The target is an ABM domain-containing protein from Actinomycetota, possibly a single domain of the full protein, and the binder is a 122-residue nanobody (VHH).

Target sequence: MMATQVVRHFSSAVDPSDVDRVRRLFLEDVRPAFAGLPGCLGIELLINVTSNAGGLVDGMAMSRWESREAMDDALASRGVQEALVRITQFLRQEPVTRTFEVTA

Starting design: QVQLQESGGGLVQPGGSLTLSCAASGYSDNTVALGWFRQAPGKENEGVAAIFASDGSTTYADSVKGRFTISRDNAKDTVYLRMNSLKPEDTAIYYCASFGFDPPEPELKTYWGQGTQVTVSS

A model of the two together, with the target as the first chain:
Amino acid sequence: MMATQVVRHFSSAVDPSDVDRVRRLFLEDVRPAFAGLPGCLGIELLINVTSNAGGLVDGMAMSRWESREAMDDALASRGVQEALVRITQFLRQEPVTRTFEVTA
Amino acid sequence: QVQLQESGGGLVQPGGSLTLSCAASGYSDNTVALGWFRQAPGKENEGVAAIFASDGSTTYADSVKGRFTISRDNAKDTVYLRMNSLKPEDTAIYYCASFGFDPPEPELKTYWGQGTQVTVSS
Repeated sequence: MMATQVVRHFSSAVDPSDVDRVRRLFLEDVRPAFAGLPGCLGIELLINVTSNAGGLVDGMAMSRWESREAMDDALASRGVQEALVRITQFLRQEPVTRTFEVTA
Repeated sequence: QVQLQESGGGLVQPGGSLTLSCAASGYSDNTVALGWFRQAPGKENEGVAAIFASDGSTTYADSVKGRFTISRDNAKDTVYLRMNSLKPEDTAIYYCASFGFDPPEPELKTYWGQGTQVTVSS
């Protein structure tokens, strides 16, 4: 029986003046912390282009995994956790996370 | 559960200095970092500084870099924020924060102290 792939969404908002710095931090710290971890199929930083609320820029880190277990192991790794702490310094909203099974 | 108690806030003139302290209890192997956030009147929280449990490395907001220093005693139960060259825009409630796990949840969590007021007044 093959493991079901999952997708994780990590959503928040940042000050518009921080967008370029957050993008660089993602490329320099977040993506490398995820790259090469067992079962990581990729991670992308998404920016909302259709609406902004309260003068902030909405964004999301979206990651895809070979299995739920691979994702859970990666989230417990020191590298991922430290990268998330660095990102949290820019967040102006409590992050919202959701995990989805890929069913189609 | 981690408990955080800030102290050291107060009123200071521009150009002055203050050191904030944060006593942390309930610290565990699940703690990833300790840090400081601030909230100025009418504004959202912003991160100020953090120090990582693994290697003691630090990070700072651009607005405070070169002026503020985060440090931690070797017993790992107290975190300090030394603030020099204070400006009126540094006026805020400063919160100590702990970043860690809250088992059985696999997600990184942020725990907050009660806050201490810093006022920089000309």

Every complex here is a model, and every binding outcome is a prediction drawn from it, with nothing measured. Residues are numbered sequentially along each chain, not by an antibody scheme.

The starting design sits mainly against a helical stretch of the target. Binder V32 and A33 (CDR1), F52 (CDR2), and F99 and L108 (CDR3) gather around target V85, while binder F101 rests on target Q81 and S54 hydrogen-bonds to target E82. In the framework, F37 and the backbone of G47 meet target Q89, and E44 lies against target R92. Binder D62 and E107 form salt bridges with target R21 and R8, respectively.

## Round 1: D29E and G100I

According to the structural model, D29E in CDR1 and G100I in CDR3 together increase binding to the target. Neither position holds a steady contact before or after, so the cause is unclear. Elsewhere, binder F101 gains target L75, and binder E46 forms a salt bridge with target R92. Replacing a flexible glycine may steady the loop next to F101. Both swaps carry forward.

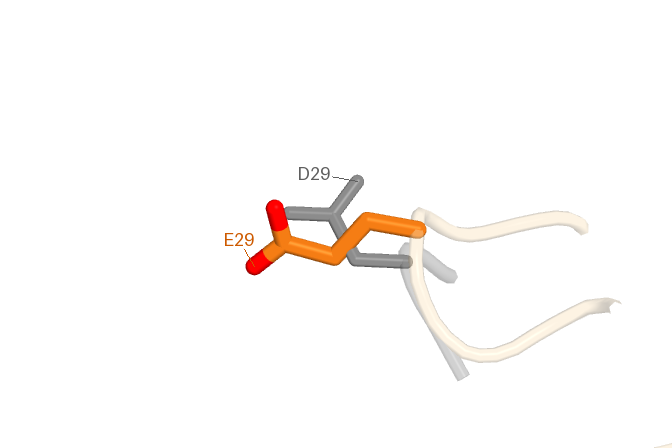
D29E, with no target residue near enough to draw; close-ups show old side chains in gray, new ones in orange and target residues in blue. Only one of the repeated predictions is pictured each time, with dashes for its possible hydrogen bonds; the text goes by what most predictions agree on, which may be fewer bonds.

## Round 2: F99Y and T110R

With F99Y and T110R in place in CDR3, the binder is predicted to outperform the running best. Tyrosine keeps the ring against target V85 and T88, and adds contact and a hydrogen bond with Q89. Threonine only grazed target T88, whereas the longer, positive arginine lies along it and pairs with target E94.

Binder A49 and A50 also engage target Q89, though the E46 salt bridge goes. Either swap could account for the gain, and both join the running best.

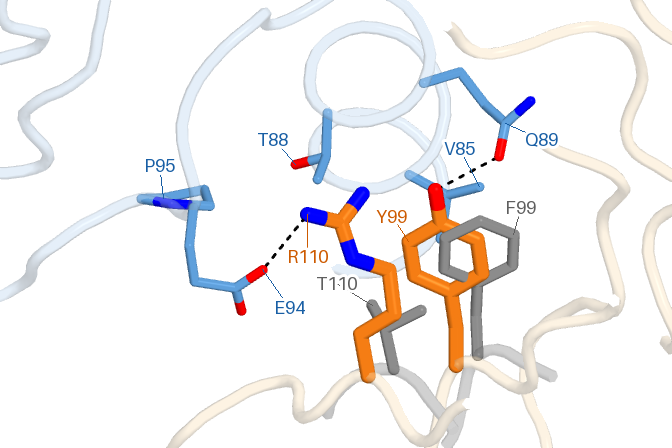
F99Y and T110R with target V85, T88, Q89, E94 and P95.

## Round 3: F101S and L108K

With F101S and L108K, both in CDR3, predicted binding goes down sharply, and the model cannot place the binder with confidence. F101 had covered target L75, A76 and Q81, and L108 had met target L84 and V85. A small hydroxyl and a charged amine probably suit this largely nonpolar surface poorly. Neither swap is kept.

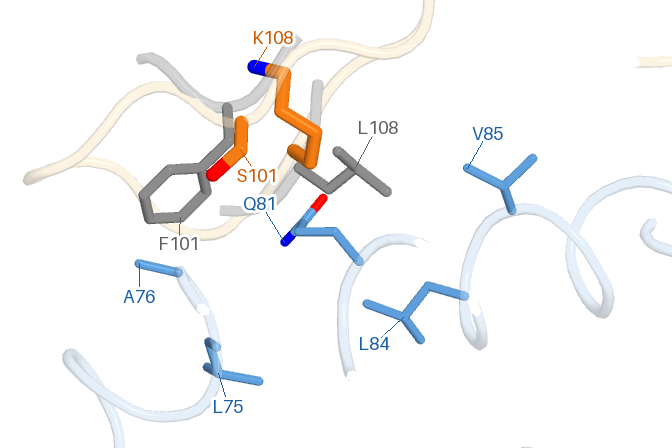
F101S and L108K with target L75, A76, Q81, L84 and V85.

## Round 4: F52L and E107Q

Following F52L in CDR2 and E107Q in CDR3, the modelled complex is less stable. Leucine still meets target E82 and V85 but misses R86, which the broader ring reached. Neutral glutamine gives up glutamate's salt bridge to target R8 and hydrogen bond to T97, and only brushes T97. Either loss could matter, and the running best stands.

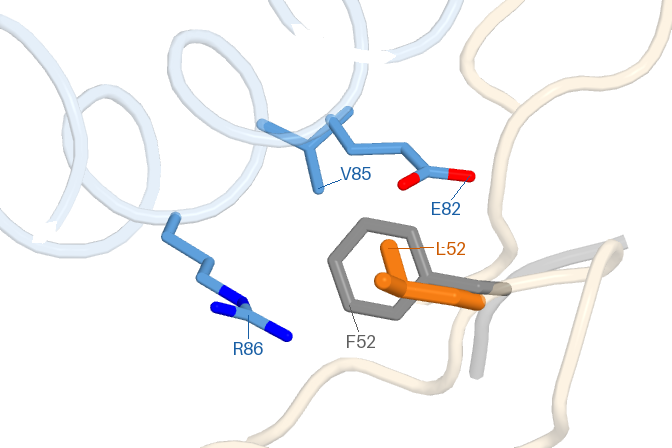
F52L with target E82, V85 and R86.

## Round 5: Y99V and F101Q

Bearing Y99V and F101Q, the binder is predicted to bind far less strongly, and no reliable pose emerges. Valine is probably too short to span target V85, T88 and Q89 as tyrosine does, and it has no hydroxyl. Glutamine brings a polar amide to the patch around target L75 and A76. The pair is dropped.

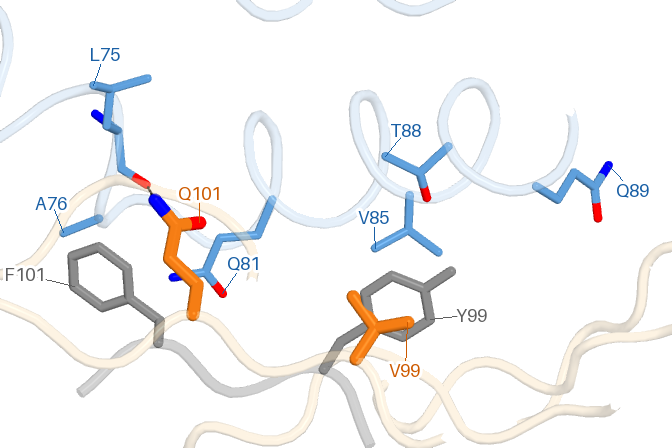
Y99V and F101Q with target L75, A76, Q81, V85, T88 and Q89.

## Round 6: A33L and T59R

According to the structural model, A33L in CDR1 and T59R in CDR2 greatly decrease binding, leaving the binder's placement uncertain. A33 had sat against target V85, where leucine may not fit. T59 had lightly touched target R86, so arginine could bring like charges together. Both explanations are guesses without a dependable pose, and the swaps are discarded.

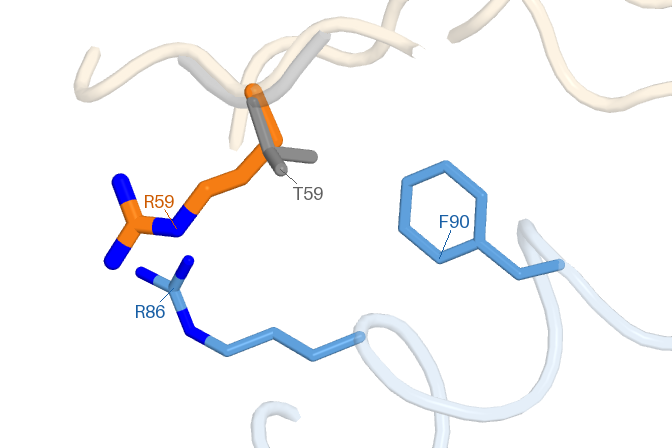
T59R, laid onto the earlier design's pose, with target R86 and F90.

## Round 7: S28N and P106V

With S28N in CDR1 and P106V in CDR3, the binder is expected to outperform the running best. Position 28 has no lasting contact as either residue. Proline at 106 touched target D72, and valine keeps that contact while reaching L75, plausibly extending the nonpolar cover that F101 provides. Binder V32 also regains a contact with target E82 that lapsed in round 2. The contacts point to V106, though it is not tested alone. Both swaps carry forward.

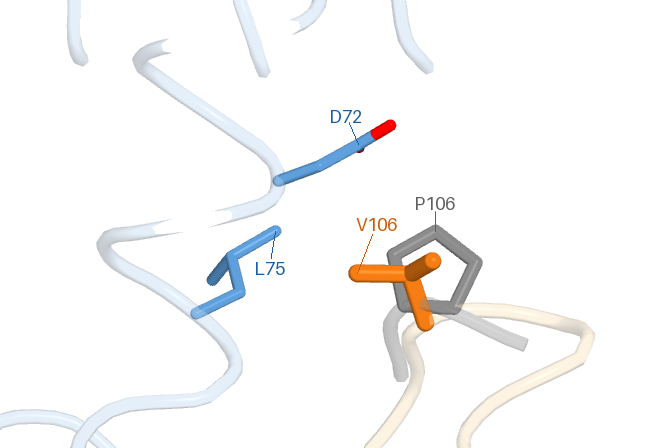
P106V with target D72 and L75.

## Round 8: P104A and E105L

With P104A and E105L in CDR3, predicted binding stays about where it was. Neither the old nor the new side chains engage the target steadily, which may be why losing a proline and a charge makes so little difference. The running best is unchanged.

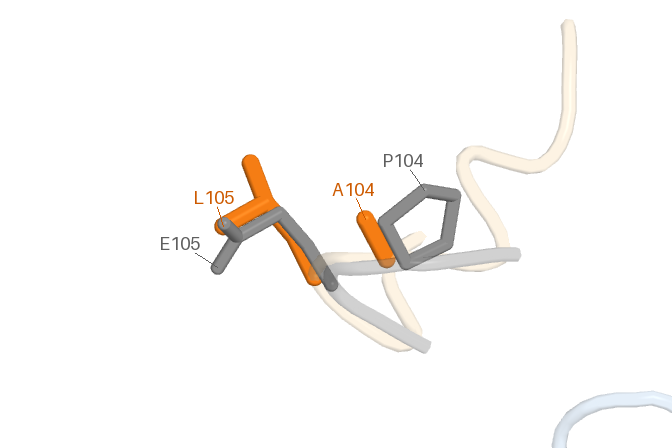
P104A and E105L, with no target residue close enough to draw.

## Round 9: S54T and Y99H

Following S54T in CDR2 and Y99H, the modelled complex is much less stable. Threonine preserves the hydrogen bond to target E82. Histidine still touches target V85 and hydrogen-bonds to Q89, but the smaller ring no longer lies against T88 and Q89. Binder A33 loses target V85 and G47 loses its backbone bond to Q89, while new contacts appear, including binder T59 with target F90. A hydrogen bond from position 99 seems insufficient by itself. Neither swap stays.

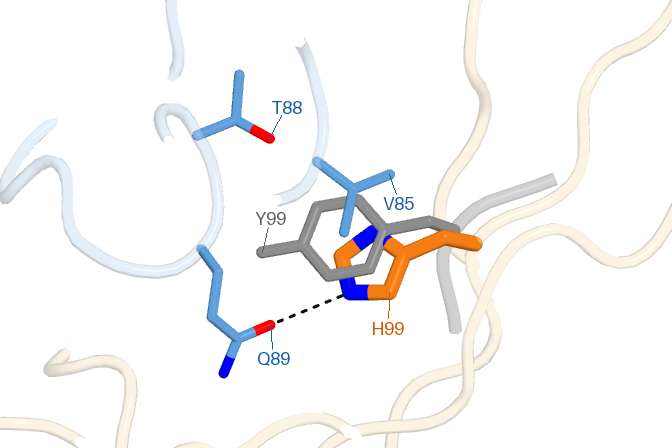
Y99H with target V85, T88 and Q89.

## Round 10: Y99Q and V106N

Bearing Y99Q and V106N, the binder is predicted to bind much less strongly. Glutamine retains only target V85 from tyrosine's contacts, and asparagine keeps target L75 but loses D72. Nearby, binder E107 releases target T97 and L108 leaves target L84. The polar amides appear to seat CDR3 less well than the ring and branched side chain did, and they are set aside.

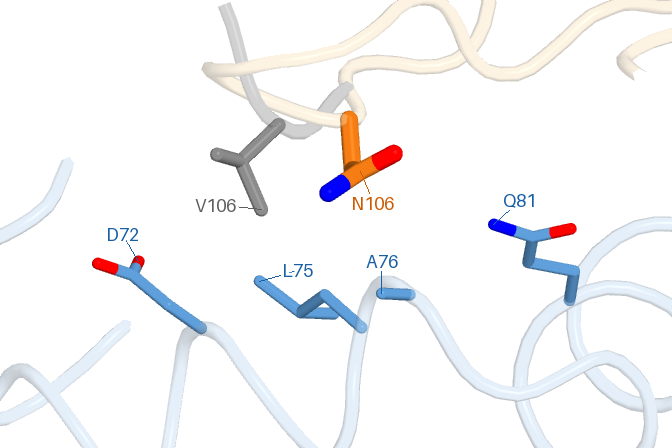
V106N with target D72, L75, A76 and Q81.

## Round 11: Y99L and R110H

According to the structural model, Y99L and R110H decrease binding by a wide margin. Leucine touches target V85 but neither T88 nor Q89, and binder A49 and A50 also lose Q89. Histidine, shorter than arginine and mostly neutral, rests on target T88 without the salt bridge to E94. Nonpolar character alone may not be enough at 99, though the lost charge could matter as much. The running best stands.

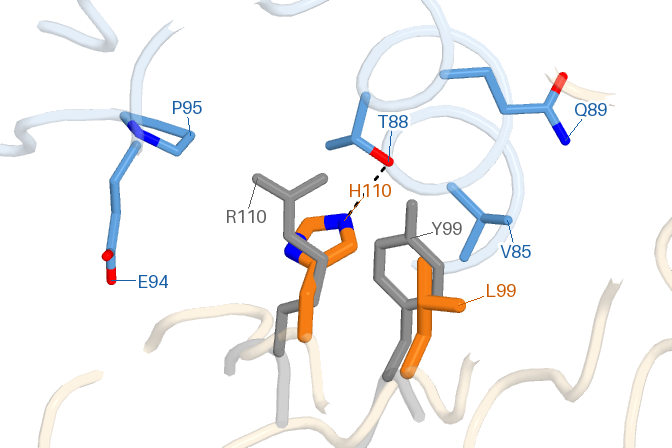
Y99L and R110H with target V85, T88, Q89, E94 and P95.

## Round 12: V106D and L108F

With V106D and L108F in place, the binder is predicted to fall far short of the running best. Aspartate loses both target D72 and L75, perhaps repelled by the first and poorly matched to the second. Phenylalanine at 108 touches target V85 instead of L84. Binder Y99 also loses target T88 and E107 loses target T97, suggesting a disturbed loop. Both swaps are dropped.

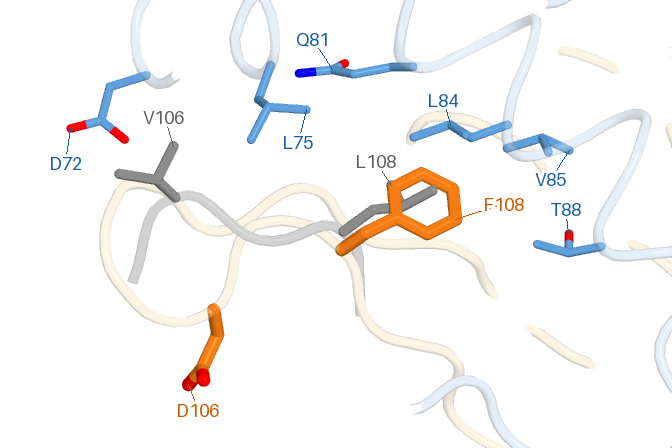
V106D and L108F with target D72, L75, Q81, L84, V85 and T88.

## Round 13: L108I and R110G

With L108I and R110G, predicted binding drops steeply. Isoleucine keeps target L84 and adds Q81 and V85, and binder E107 recovers its earlier salt bridge to target R8. Glycine, however, has no side chain to reach target E94. Binder A33 loses target V85, and F37 and A50 lose Q89. Removing arginine is the likelier cause, although the pairing leaves this open. Neither swap is kept.

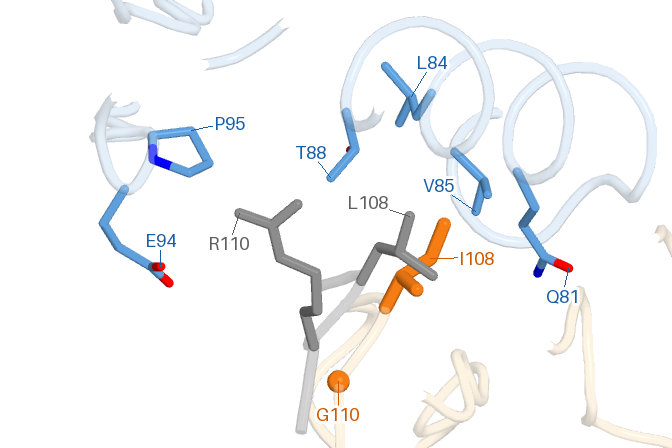
L108I and R110G with target Q81, L84, V85, T88, E94 and P95.

## Round 14: Y99R and F101M

Following Y99R and F101M, the modelled complex is far less stable. Arginine keeps target V85 and hydrogen-bonds to T88, but abandons Q89. Methionine lies against target R78 and Q81, leaving L75 and A76. New hydrogen bonds form, including binder S57 to target R86, while binder V32 and A33 lose target V85. These flexible chains apparently cannot replace the fit of the rings, and the pair is discarded.

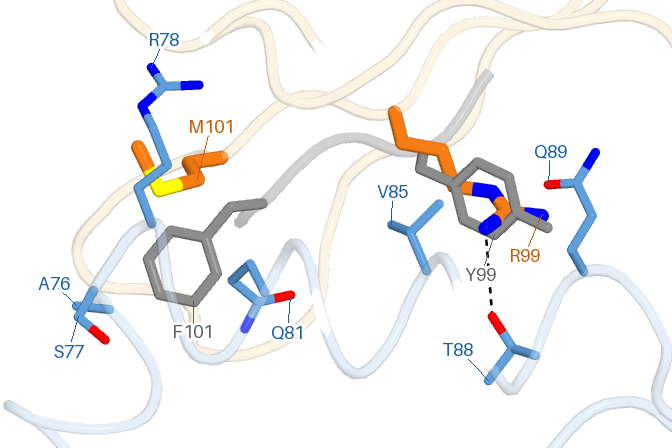
Y99R and F101M with target A76, S77, R78, Q81, V85, T88 and Q89.

## Round 15: Y99G and F101P

Bearing Y99G and F101P, the binder is expected to bind far less strongly, and the model settles on no trustworthy arrangement. The swaps remove the rings that covered target V85, T88 and Q89 on one side and L75, A76 and Q81 on the other. Glycine and proline may also reshape the CDR3 backbone. The running best is unchanged.

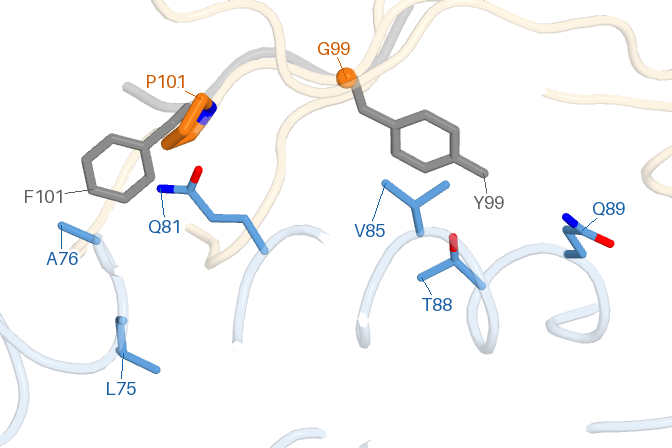
Y99G and F101P with target L75, A76, Q81, V85, T88 and Q89.

## Round 16: F52I and Y99W

According to the structural model, F52I and Y99W decrease binding. Isoleucine, like leucine earlier, keeps target E82 and V85 but misses R86, which binder T59 now touches. Tryptophan lies against target V85 and Q89, with its hydrogen bond going to T88 instead of Q89. Binder V32 loses target E82 and V85. The decline is milder than with other replacements of Y99, perhaps because a large ring remains, but neither swap is kept.

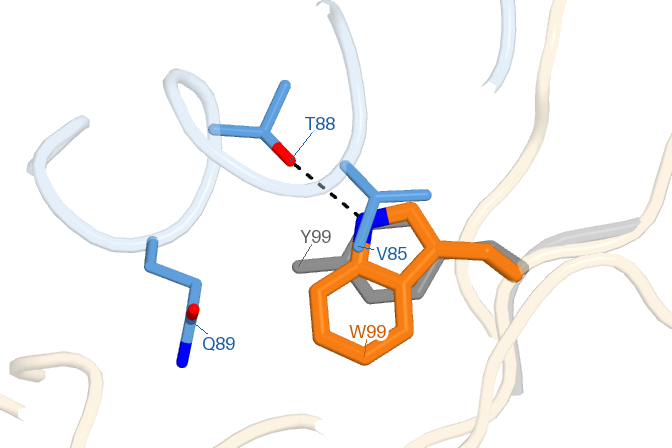
Y99W with target V85, T88 and Q89.

## The overall best

The best design comes from round 7 and carries S28N, D29E, F99Y, G100I, P106V and T110R. Its interface is modelled with confidence, and it is predicted to bind far better than the start.

Final design: QVQLQESGGGLVQPGGSLTLSCAASGYNENTVALGWFRQAPGKENEGVAAIFASDGSTTYADSVKGRFTISRDNAKDTVYLRMNSLKPEDTAIYYCASYIFDPPEVELKRYWGQGTQVTVSS

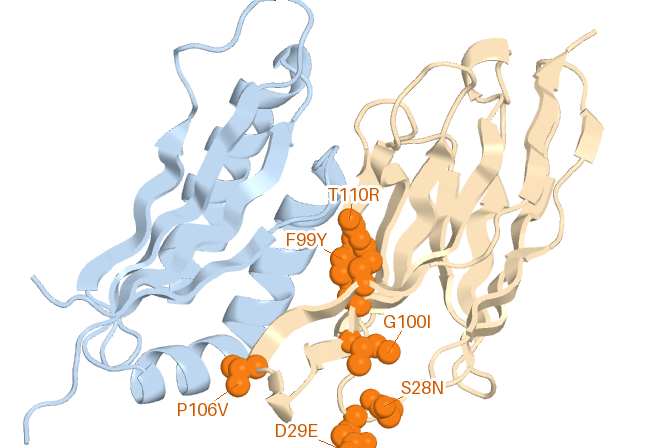
The whole final complex, with the target in pale blue, the binder in pale orange and side chains that differ from the start as orange spheres.

## What this target wants

The predictions favor a binder that covers the target's helical surface from D72 to Q89, centered on V85. All swaps came in pairs, so preferences at single positions are inferences.

In CDR3, the favored residue at 99 is tyrosine, which spans target V85, T88 and Q89 and hydrogen-bonds to Q89. Phenylalanine at 101 and valine at 106 cover the patch around target L75, an aliphatic side chain at 108 meets L84, and arginine at 110 pairs with E94. Glutamate at 107 supplies a polar contact with target T97.

Outside CDR3, the models favor phenylalanine at 52 to reach target R86, a small residue at 33 against V85, and a hydroxyl at 54 for E82. Binder F37, G47, A49 and A50 gather around target Q89. Positions 104 and 105 appear tolerant.

The predictions argue against replacing the rings at 52, 99 and 101, putting polar or charged groups at 106 or 108, removing the charge at 110, and combining bulk at 33 with arginine at 59. New contacts elsewhere do not appear to compensate when the fit around target V85 and Q89 loosens.